# Tuning a minibinder against CheX

The target was the chemotaxis protein CheX from a Leptospiraceae bacterium.

Target sequence: MKAEVINPFLNATTTVFQDLLKVPLVRGRMLLRSSPLPSHEVAIYLTLKGKHTGTVVYSMNFDAALKIAHRLVPSLKKEELINEYRDIIGEVSNMITGNALQIFIKQGTDLDLSVPMVLDIRTRKPEVHEVQTVCIYFYSRFGLLETLIAMK

Starting binder, 86 residues: LSEKDVVFERVFKEKVKGKKVNIRIRAIGGPLSDEEAEELKEIAIAEFKDYLYKYGLESAKALKGIIVNVNLLYDAKNNRMEPKIR

This is the structural model for those sequences.
């Protein structure tokens, strides 16, 4: 059960970094957590429903978020980037999750996703529930990407 | 990841945020090209910057006179790594 959920996200994240961001992505540790609590300054929340219900959280430091956003929209100046990065990284998370869902569909699993919610957790505290969660670390030259998958 | 299976090693001496850093890239599962080692170096630099930020060590006086070691063990067959900062 957990491998059938985890592997689509591993593949989707790697594909988006390689194809969209044009940078290599290296997988780190995977571990179990008691909740999808993000560990870093910026978090993107998505909900899943269908065969599985749950939450996907992507988490990264602010500097990493800015670097990713700038990679996608290199024409933005610093001031514009600070104001626009949330929408841009929300779209990246949509692309990762959308690619993962396409893999689920090919495997016969019917799932749907919400619009992403992007939070700066330094200023807005997340709502956290105790749910068995898989945490996956990814590394790139932009920094650490923490992926948290909490599904029932 | 087991260090006894290491078949590739390269050390980069870098200065990051004014800090002296030795970045040691070791790999199992095959040797790395220069390009692959350079990319892992960039990843290690990003991890070190996150370390400095996390512990409030970004100022020029923090870690003065200390050489920090950043070790990266990379599994070339599985595209997987574990960083360690000392």
């Amino acid at each position: 059960m957990k491998a059938e959920v985890i592997n689509p996200f591993l593949n989707a994240t790697t594909t988006v970094f390689q194809d969209l961001l044009k940078v290599p992505l290296v997988r780190g540790r995977m571990l179990l957590r008691s909740s999808p609590l993000p560990s870093h300054e910026v978090a993107i929340y998505l909900t899943l429903k269908g065969k599985h219900t749950g939450t996907v959280v992507y988490s990264m430091n602010f500097d990493a978020a800015l670097k990713i956003a700038h990679r996608l929209v290199p024409s933005l100046k610093k001031e514009e980037l600070i104001n626009e990065y949330r929408d841009i990284i929300g779209e990246v998370s949509n692309m990762i999750t959308g690619n993962a869902l396409q893999i689920f569909i090919k495997q016969g699993t019917d799932l749907d996703l919400s619009v992403p919610m992007v939070l700066d957790i330094r200023t807005r505290k997340p709502e956290v529930h105790e749910v068995q969660t898989v945490c996956i670390y990814f590394y790139s030259r932009f920094g650490l990407l923490e992926t948290l998958i909490a599904m029932k | 990841l087991s260090e006894k299976d290491v078949v590739f090693e390269r050390v980069f001496k870098e200065k990051v945020k004014g800090k002296k850093v030795n970045i040691r890239i070791r790999a199992i599962g095959g040797p790395l090209s220069d390009e692959e080692a350079e990319e892992l170096k960039e990843i290690a630099i990003a991890e070190f910057k996150d370390y400095l930020y996390k512990y409030g060590l970004e100022s020029a006086k923090a870690l003065k006179g200390i050489i920090v070691n950043v070790n990266l063990l990379y599994d070339a067959k599985n595209n997987r790594m574990e960083p360690k900062i000392r």

The site combined a target strand carrying Val26 and Arg27 with a stretch running from Tyr139 through the Arg141 loop to Leu144. Pro24, Glu41, Asn61 and Lys67 lay around them. The binder laid its first helix across this surface and paired its fourth strand with the backbone of the target's Arg27.

All structures and outcomes here were computed, not measured. Each step mutated the baseline, the best binder up to that point.

## 1. Ala46 and Pro83

Ala46 to Asp with Pro83 to Phe was predicted to be very harmful. The model found no convincing placement for this variant. Ala46 had just grazed the target's Arg141 loop, and Pro83 had rested on its Tyr139, so either larger side chain may have lacked room.

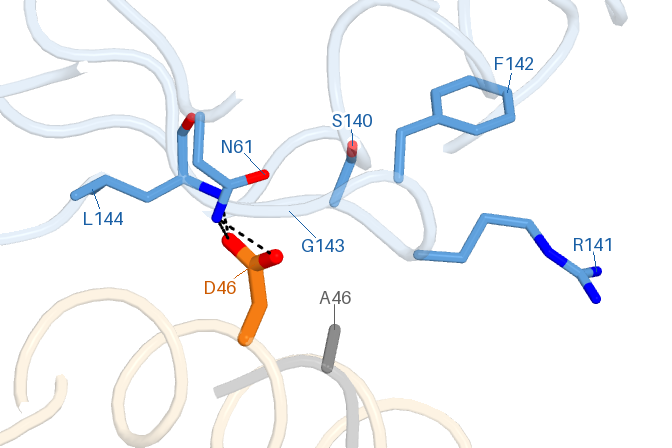
Ala46 to Asp beside target residues Ser140 to Leu144, with the old side chain gray, the new one orange and the target's residues blue. These views use one predicted model apiece and draw its polar contacts as dashes; only those that persist from model to model count as bonds in the text.

## 2. Glu42, Glu47 and Arg80

Glu42 to Leu, Glu47 to Val and Arg80 to Gln were together predicted to be helpful, and became the baseline. Each kept its target partner: Arg141, Tyr139 and Arg27, respectively. Gln80 removed a positive charge from beside the target's Arg27, while Val47 offered a nonpolar surface to the tyrosine ring. Either could explain the gain.

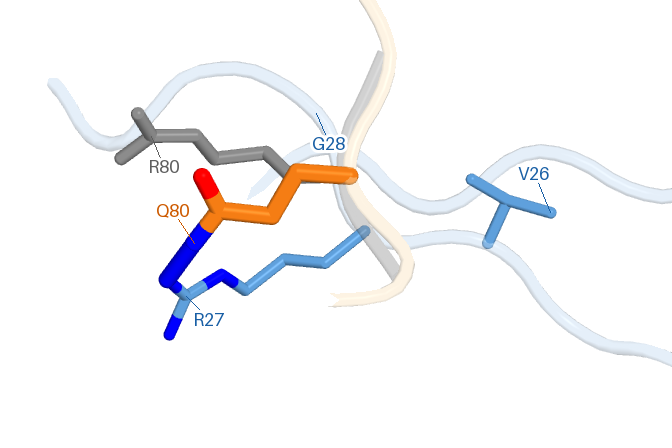
Arg80 to Gln beside the target's Val26, Arg27 and Gly28.

## 3. Val11, Ala46 and Gln80

With Val11 to Tyr, Ala46 to Glu and Gln80 to Ser, the binder was far less likely to bind, by the model. Position 11 stayed off the interface. Position 46 traded the target's Arg141 for Gly143, and Ser80 let go of Arg27. The binder's Asp50 and Tyr53 also lost their hydrogen bonds to the target, suggesting that the larger Glu46 had nudged the helix.

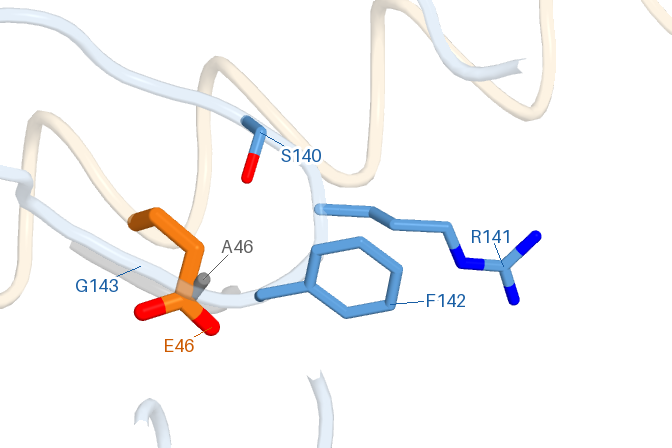
Ala46 to Glu beside target residues Ser140 to Gly143.

## 4. Asp50 and Leu72

Asp50 to Glu and Leu72 to Ile made binding more likely, by the model, and both were carried forward. Asp50 had hydrogen-bonded to the target's Asn61. Glu50, one carbon longer, instead lay against Gly143 and Leu144 and hydrogen-bonded to the Leu144 backbone. That reach was the likelier explanation, although Ile72, which made no lasting target contact, could have helped through the fold.

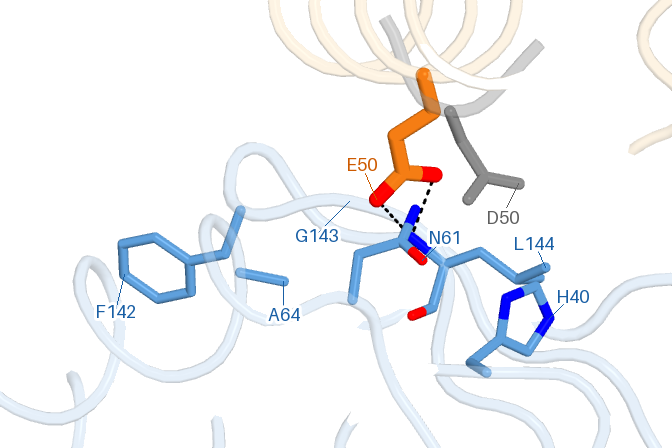
Asp50 to Glu near the target's Asn61, Gly143 and Leu144.

## 5. Ile43 and Pro83

Ile43 to Val plus Pro83 to Val was predicted to be harmless, but brought no gain and was not kept. Both valines still touched the target's Tyr139, and Val43 retained Ser140. Compact nonpolar side chains apparently sufficed here.

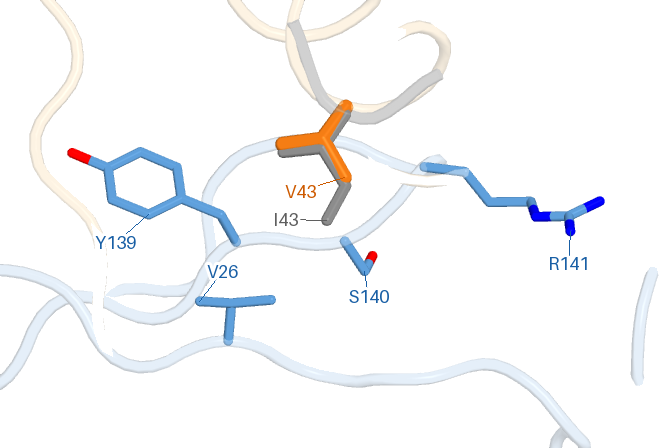
Ile43 to Val beside the target's Tyr139 and Ser140.

## 6. Glu39 and Met81

Glu39 to Asp and Met81 to Ile were predicted to be harmful. Asp39 preserved the salt bridge to the target's Arg141, and Ile81 still met Val26 and Tyr139. However, the binder's Ile43 shifted from Tyr139 toward Val26. Branched isoleucine may have fitted less well than flexible methionine, though the shorter acid could also have contributed.

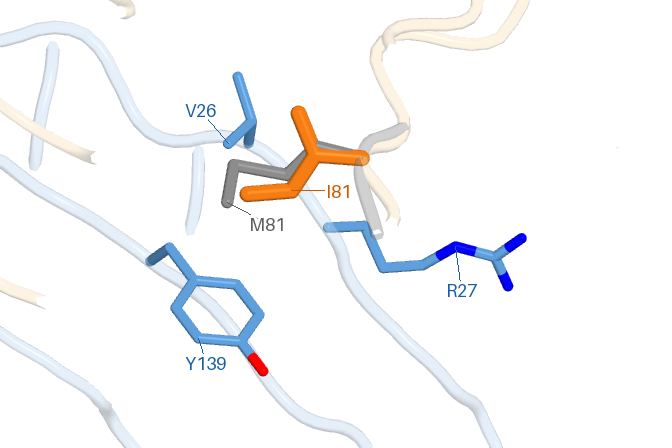
Met81 to Ile beside the target's Val26, Arg27 and Tyr139.

## 7. Ile43, Val47 and Gln80

Combining Ile43 to Arg, Val47 to Met and Gln80 to Trp left the binder much less likely to bind, by the model. Yet contacts grew: Arg43 hydrogen-bonded to the target's Pro24 backbone, Trp80 spread from Arg27 to Arg29, and Met47 stayed on Tyr139. Those contacts did not explain the drop, but placing arginine's charge against Val26 and Tyr139 may have been costly.

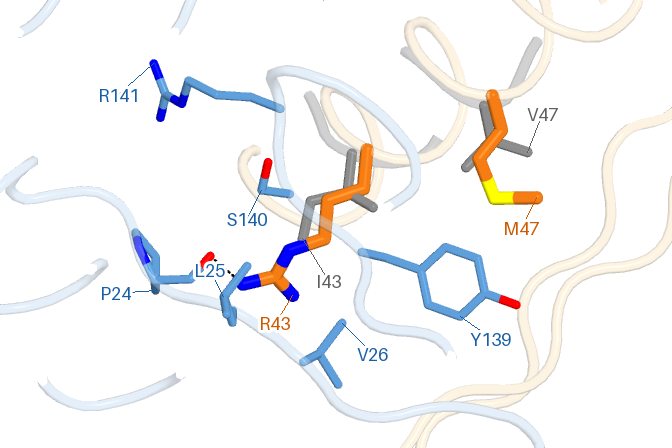
Ile43 to Arg and Val47 to Met near the target's Pro24, Val26, Tyr139 and Ser140.

## 8. Ala27, Glu39 and Glu50

For Ala27 to Ser, Glu39 to Asn and Glu50 to Asp, the predicted effect was harmful. The binder's position 27 remained outside the interface. Neutral Asn39 lost the salt bridge to the target's Arg141, while Asp50 retreated from Gly143 and Leu144 to Asn61. Either loss could have mattered.

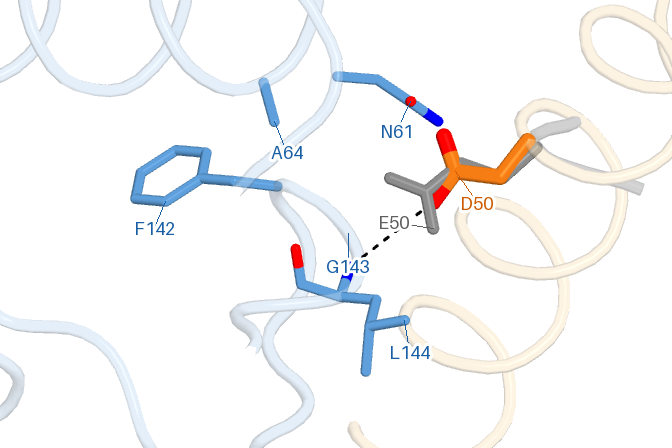
Glu50 to Asp near the target's Asn61, Gly143 and Leu144.

## 9. Glu39, Tyr53 and Met81

Glu39 to Val, Tyr53 to Arg and Met81 to Arg were predicted to be severely harmful. No reliable complex emerged, so the new contacts were unknown. The mutations removed the acid facing the target's Arg141, replaced the tyrosine bonded to its Glu41, and put a charge where methionine had nestled against Val26 and Tyr139.

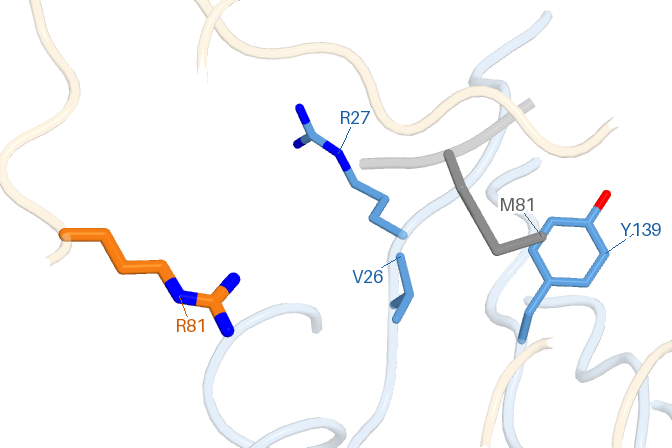
Met81 to Arg near the target's Val26, Arg27 and Tyr139, with the variant laid onto the earlier design's pose.

## 10. Glu39, Glu50 and Met81

By the model, Glu39 to Trp, Glu50 to Leu and Met81 to Ile made binding far less likely. Trp39 touched the target's Pro24 and Val26 but gave up the salt bridge. Leu50 reached Leu144 without the backbone hydrogen bond, and Ile81 kept methionine's partners. Greasy contacts seemed a poor substitute for the polar ones.

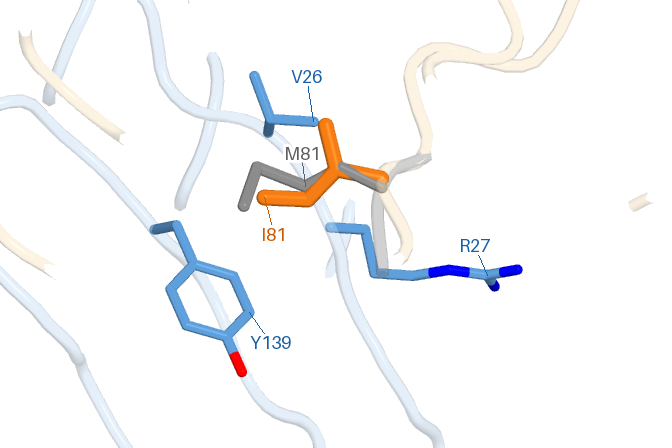
Met81 to Ile next to the target's Val26, Arg27 and Tyr139.

## 11. Glu39 and Tyr74

Glu39 to Lys with Tyr74 to Phe was harmful in the prediction. Phe74 leaned on the target's Val26 as tyrosine had. Lys39 kept Pro24 but could not form the salt bridge with the positive Arg141, making the charge reversal the more plausible cause.

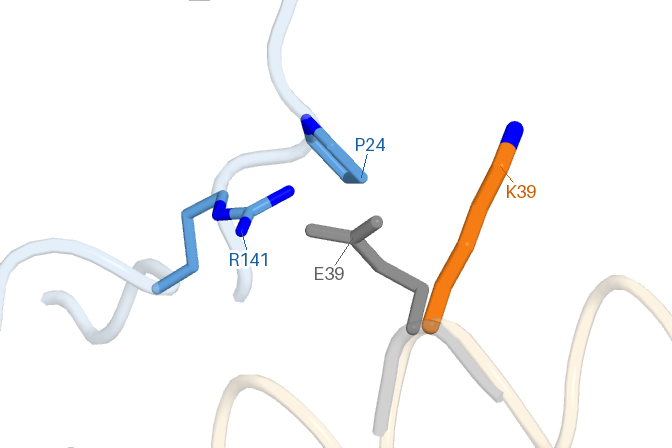
Glu39 to Lys near the target's Pro24 and Arg141.

## 12. Ala46 and Asn79

A binder carrying Ala46 to Val and Asn79 to His was less likely to bind, by the model. His79 kept the strand pairing but lost the hydrogen bond to the target's Leu25 backbone. Val46 touched Tyr139 and Gly143 instead of Arg141. The binder's Glu50 and Tyr53 lost their bonds to Leu144 and Glu41, again suggesting that bulk at 46 displaced the helix.

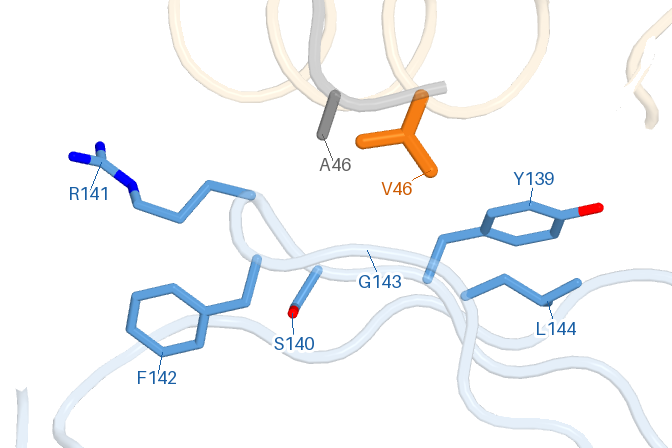
Ala46 to Val beside target residues Tyr139 to Leu144.

## 13. Met81 and Glu82

Met81 to Ile and Glu82 to Arg were predicted to be strongly harmful. Ile81 retained methionine's contacts, and position 82 had no persistent target partner before or after, so the contacts left the drop unexplained. Extra positive charge near the target's Arg27 and Arg29 may have compounded a poorer fit at 81.

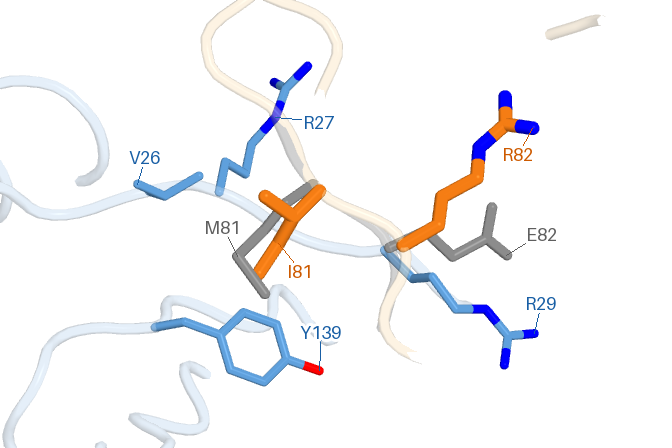
Met81 to Ile and Glu82 to Arg near the target's Val26, Arg27, Arg29 and Tyr139.

## 14. Leu42, Glu50 and Gln80

Leu42 to Glu, Glu50 to Ser and Gln80 to Ser lowered the modelled likelihood of binding. Positions 42 and 80 stayed on the target's Arg141 and Arg27. Short Ser50 still touched Leu144 but lost Gly143 and the backbone hydrogen bond, and the binder's Tyr53 lost its bond to Glu41.

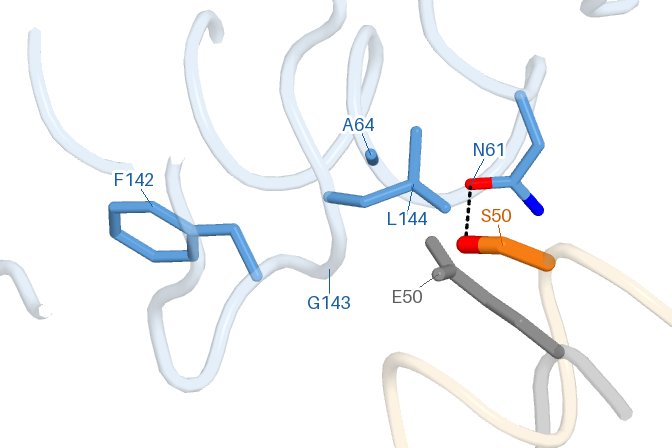
Glu50 to Ser near the target's Asn61, Gly143 and Leu144.

## 15. Val47 and Glu50

The pair Val47 to Leu and Glu50 to Thr was predicted to be harmful. Leu47 remained on the target's Tyr139. Thr50 bonded to Asn61 and left Gly143 and Leu144, as Asp50 had in step 8, which again pointed to insufficient reach.

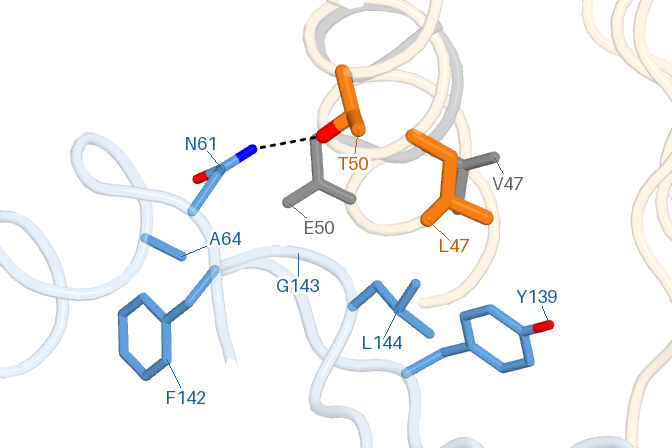
Val47 to Leu and Glu50 to Thr near the target's Asn61, Tyr139, Gly143 and Leu144.

## 16. Leu42 and Gln80

Leu42 to Glu and Gln80 to Ser were harmless by the model, leaving the baseline in place. Both kept their target partners, Arg141 and Arg27. This was step 14 without Glu50 to Ser, which singled out that mutation as the cause of the earlier drop. It also suggested that Leu42 had contributed little in step 2.

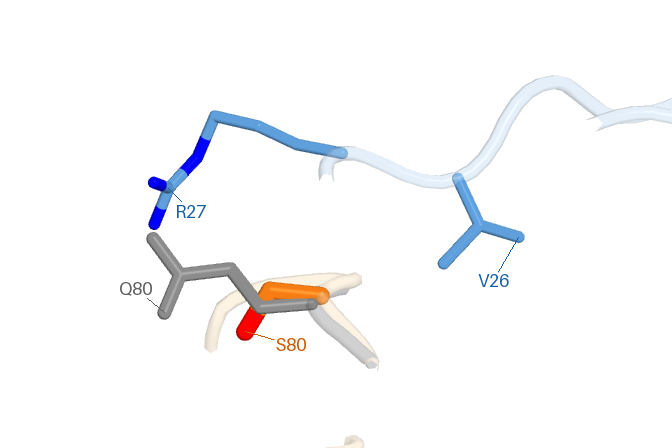
Gln80 to Ser beside the target's Val26 and Arg27.

## 17. Glu50 and Met81

Glu50 to Asp with Met81 to Gln made binding much less likely, by the model. Asp50 hydrogen-bonded to the target's Asn61 and Leu144 backbone, but no longer lay against Gly143 and Leu144. Gln81 kept methionine's partners while putting a polar amide against Val26 and Tyr139. The drop exceeded that in step 8, which also carried Asp50, hinting that position 81 needed nonpolar character.

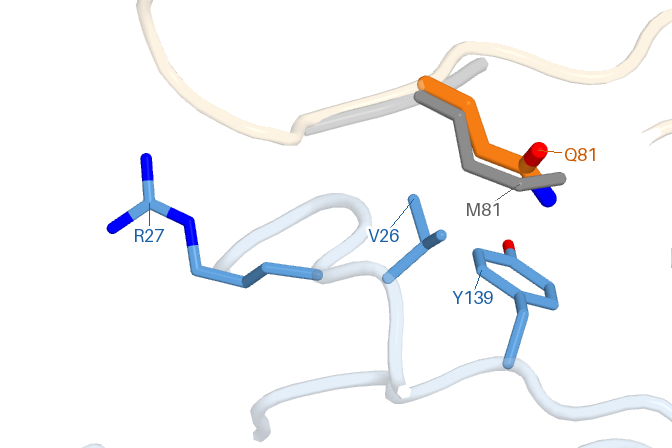
Met81 to Gln beside the target's Val26, Arg27 and Tyr139.

## What CheX wants from a binder

The best design came from step 4 and carried Glu42 to Leu, Glu47 to Val, Asp50 to Glu, Leu72 to Ile and Arg80 to Gln. It was far more likely to bind than the starting design, by the model, and its interface was predicted with confidence.

Final binder: LSEKDVVFERVFKEKVKGKKVNIRIRAIGGPLSDEEAEELKLIAIAVFKEYLYKYGLESAKALKGIIVNVNILYDAKNNQMEPKIR

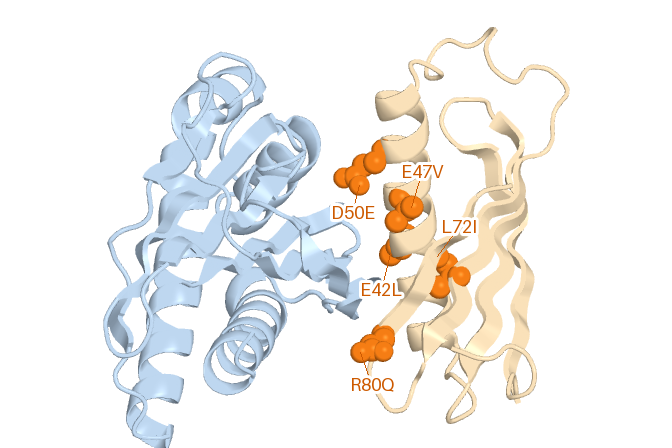
The whole final complex, with the target pale blue, the binder pale orange and side chains that differ from the start as orange spheres.

The predictions favored a nonpolar core around the target's Val26 and Tyr139, with binder Met81 at its center, compact side chains at 43, 47 and 83, and an aromatic ring at 74. Every replacement of Met81 fared worse, although none was tried alone.

Around that core, they favored glutamate at binder position 50, long enough to lie along the target's Gly143 and Leu144 and bond to the backbone. They also favored keeping Glu39 for the target's Arg141, Tyr53 for its Glu41, and Asn79 for its Leu25 backbone beside the strand pairing. Binder positions 42 and 80 were more forgiving, accepting leucine or glutamate and glutamine or serine, respectively.

The predictions argued against anything larger than alanine at binder position 46, a shorter side chain at 50, charged or polar groups in the core, and positive charge facing the target's arginines.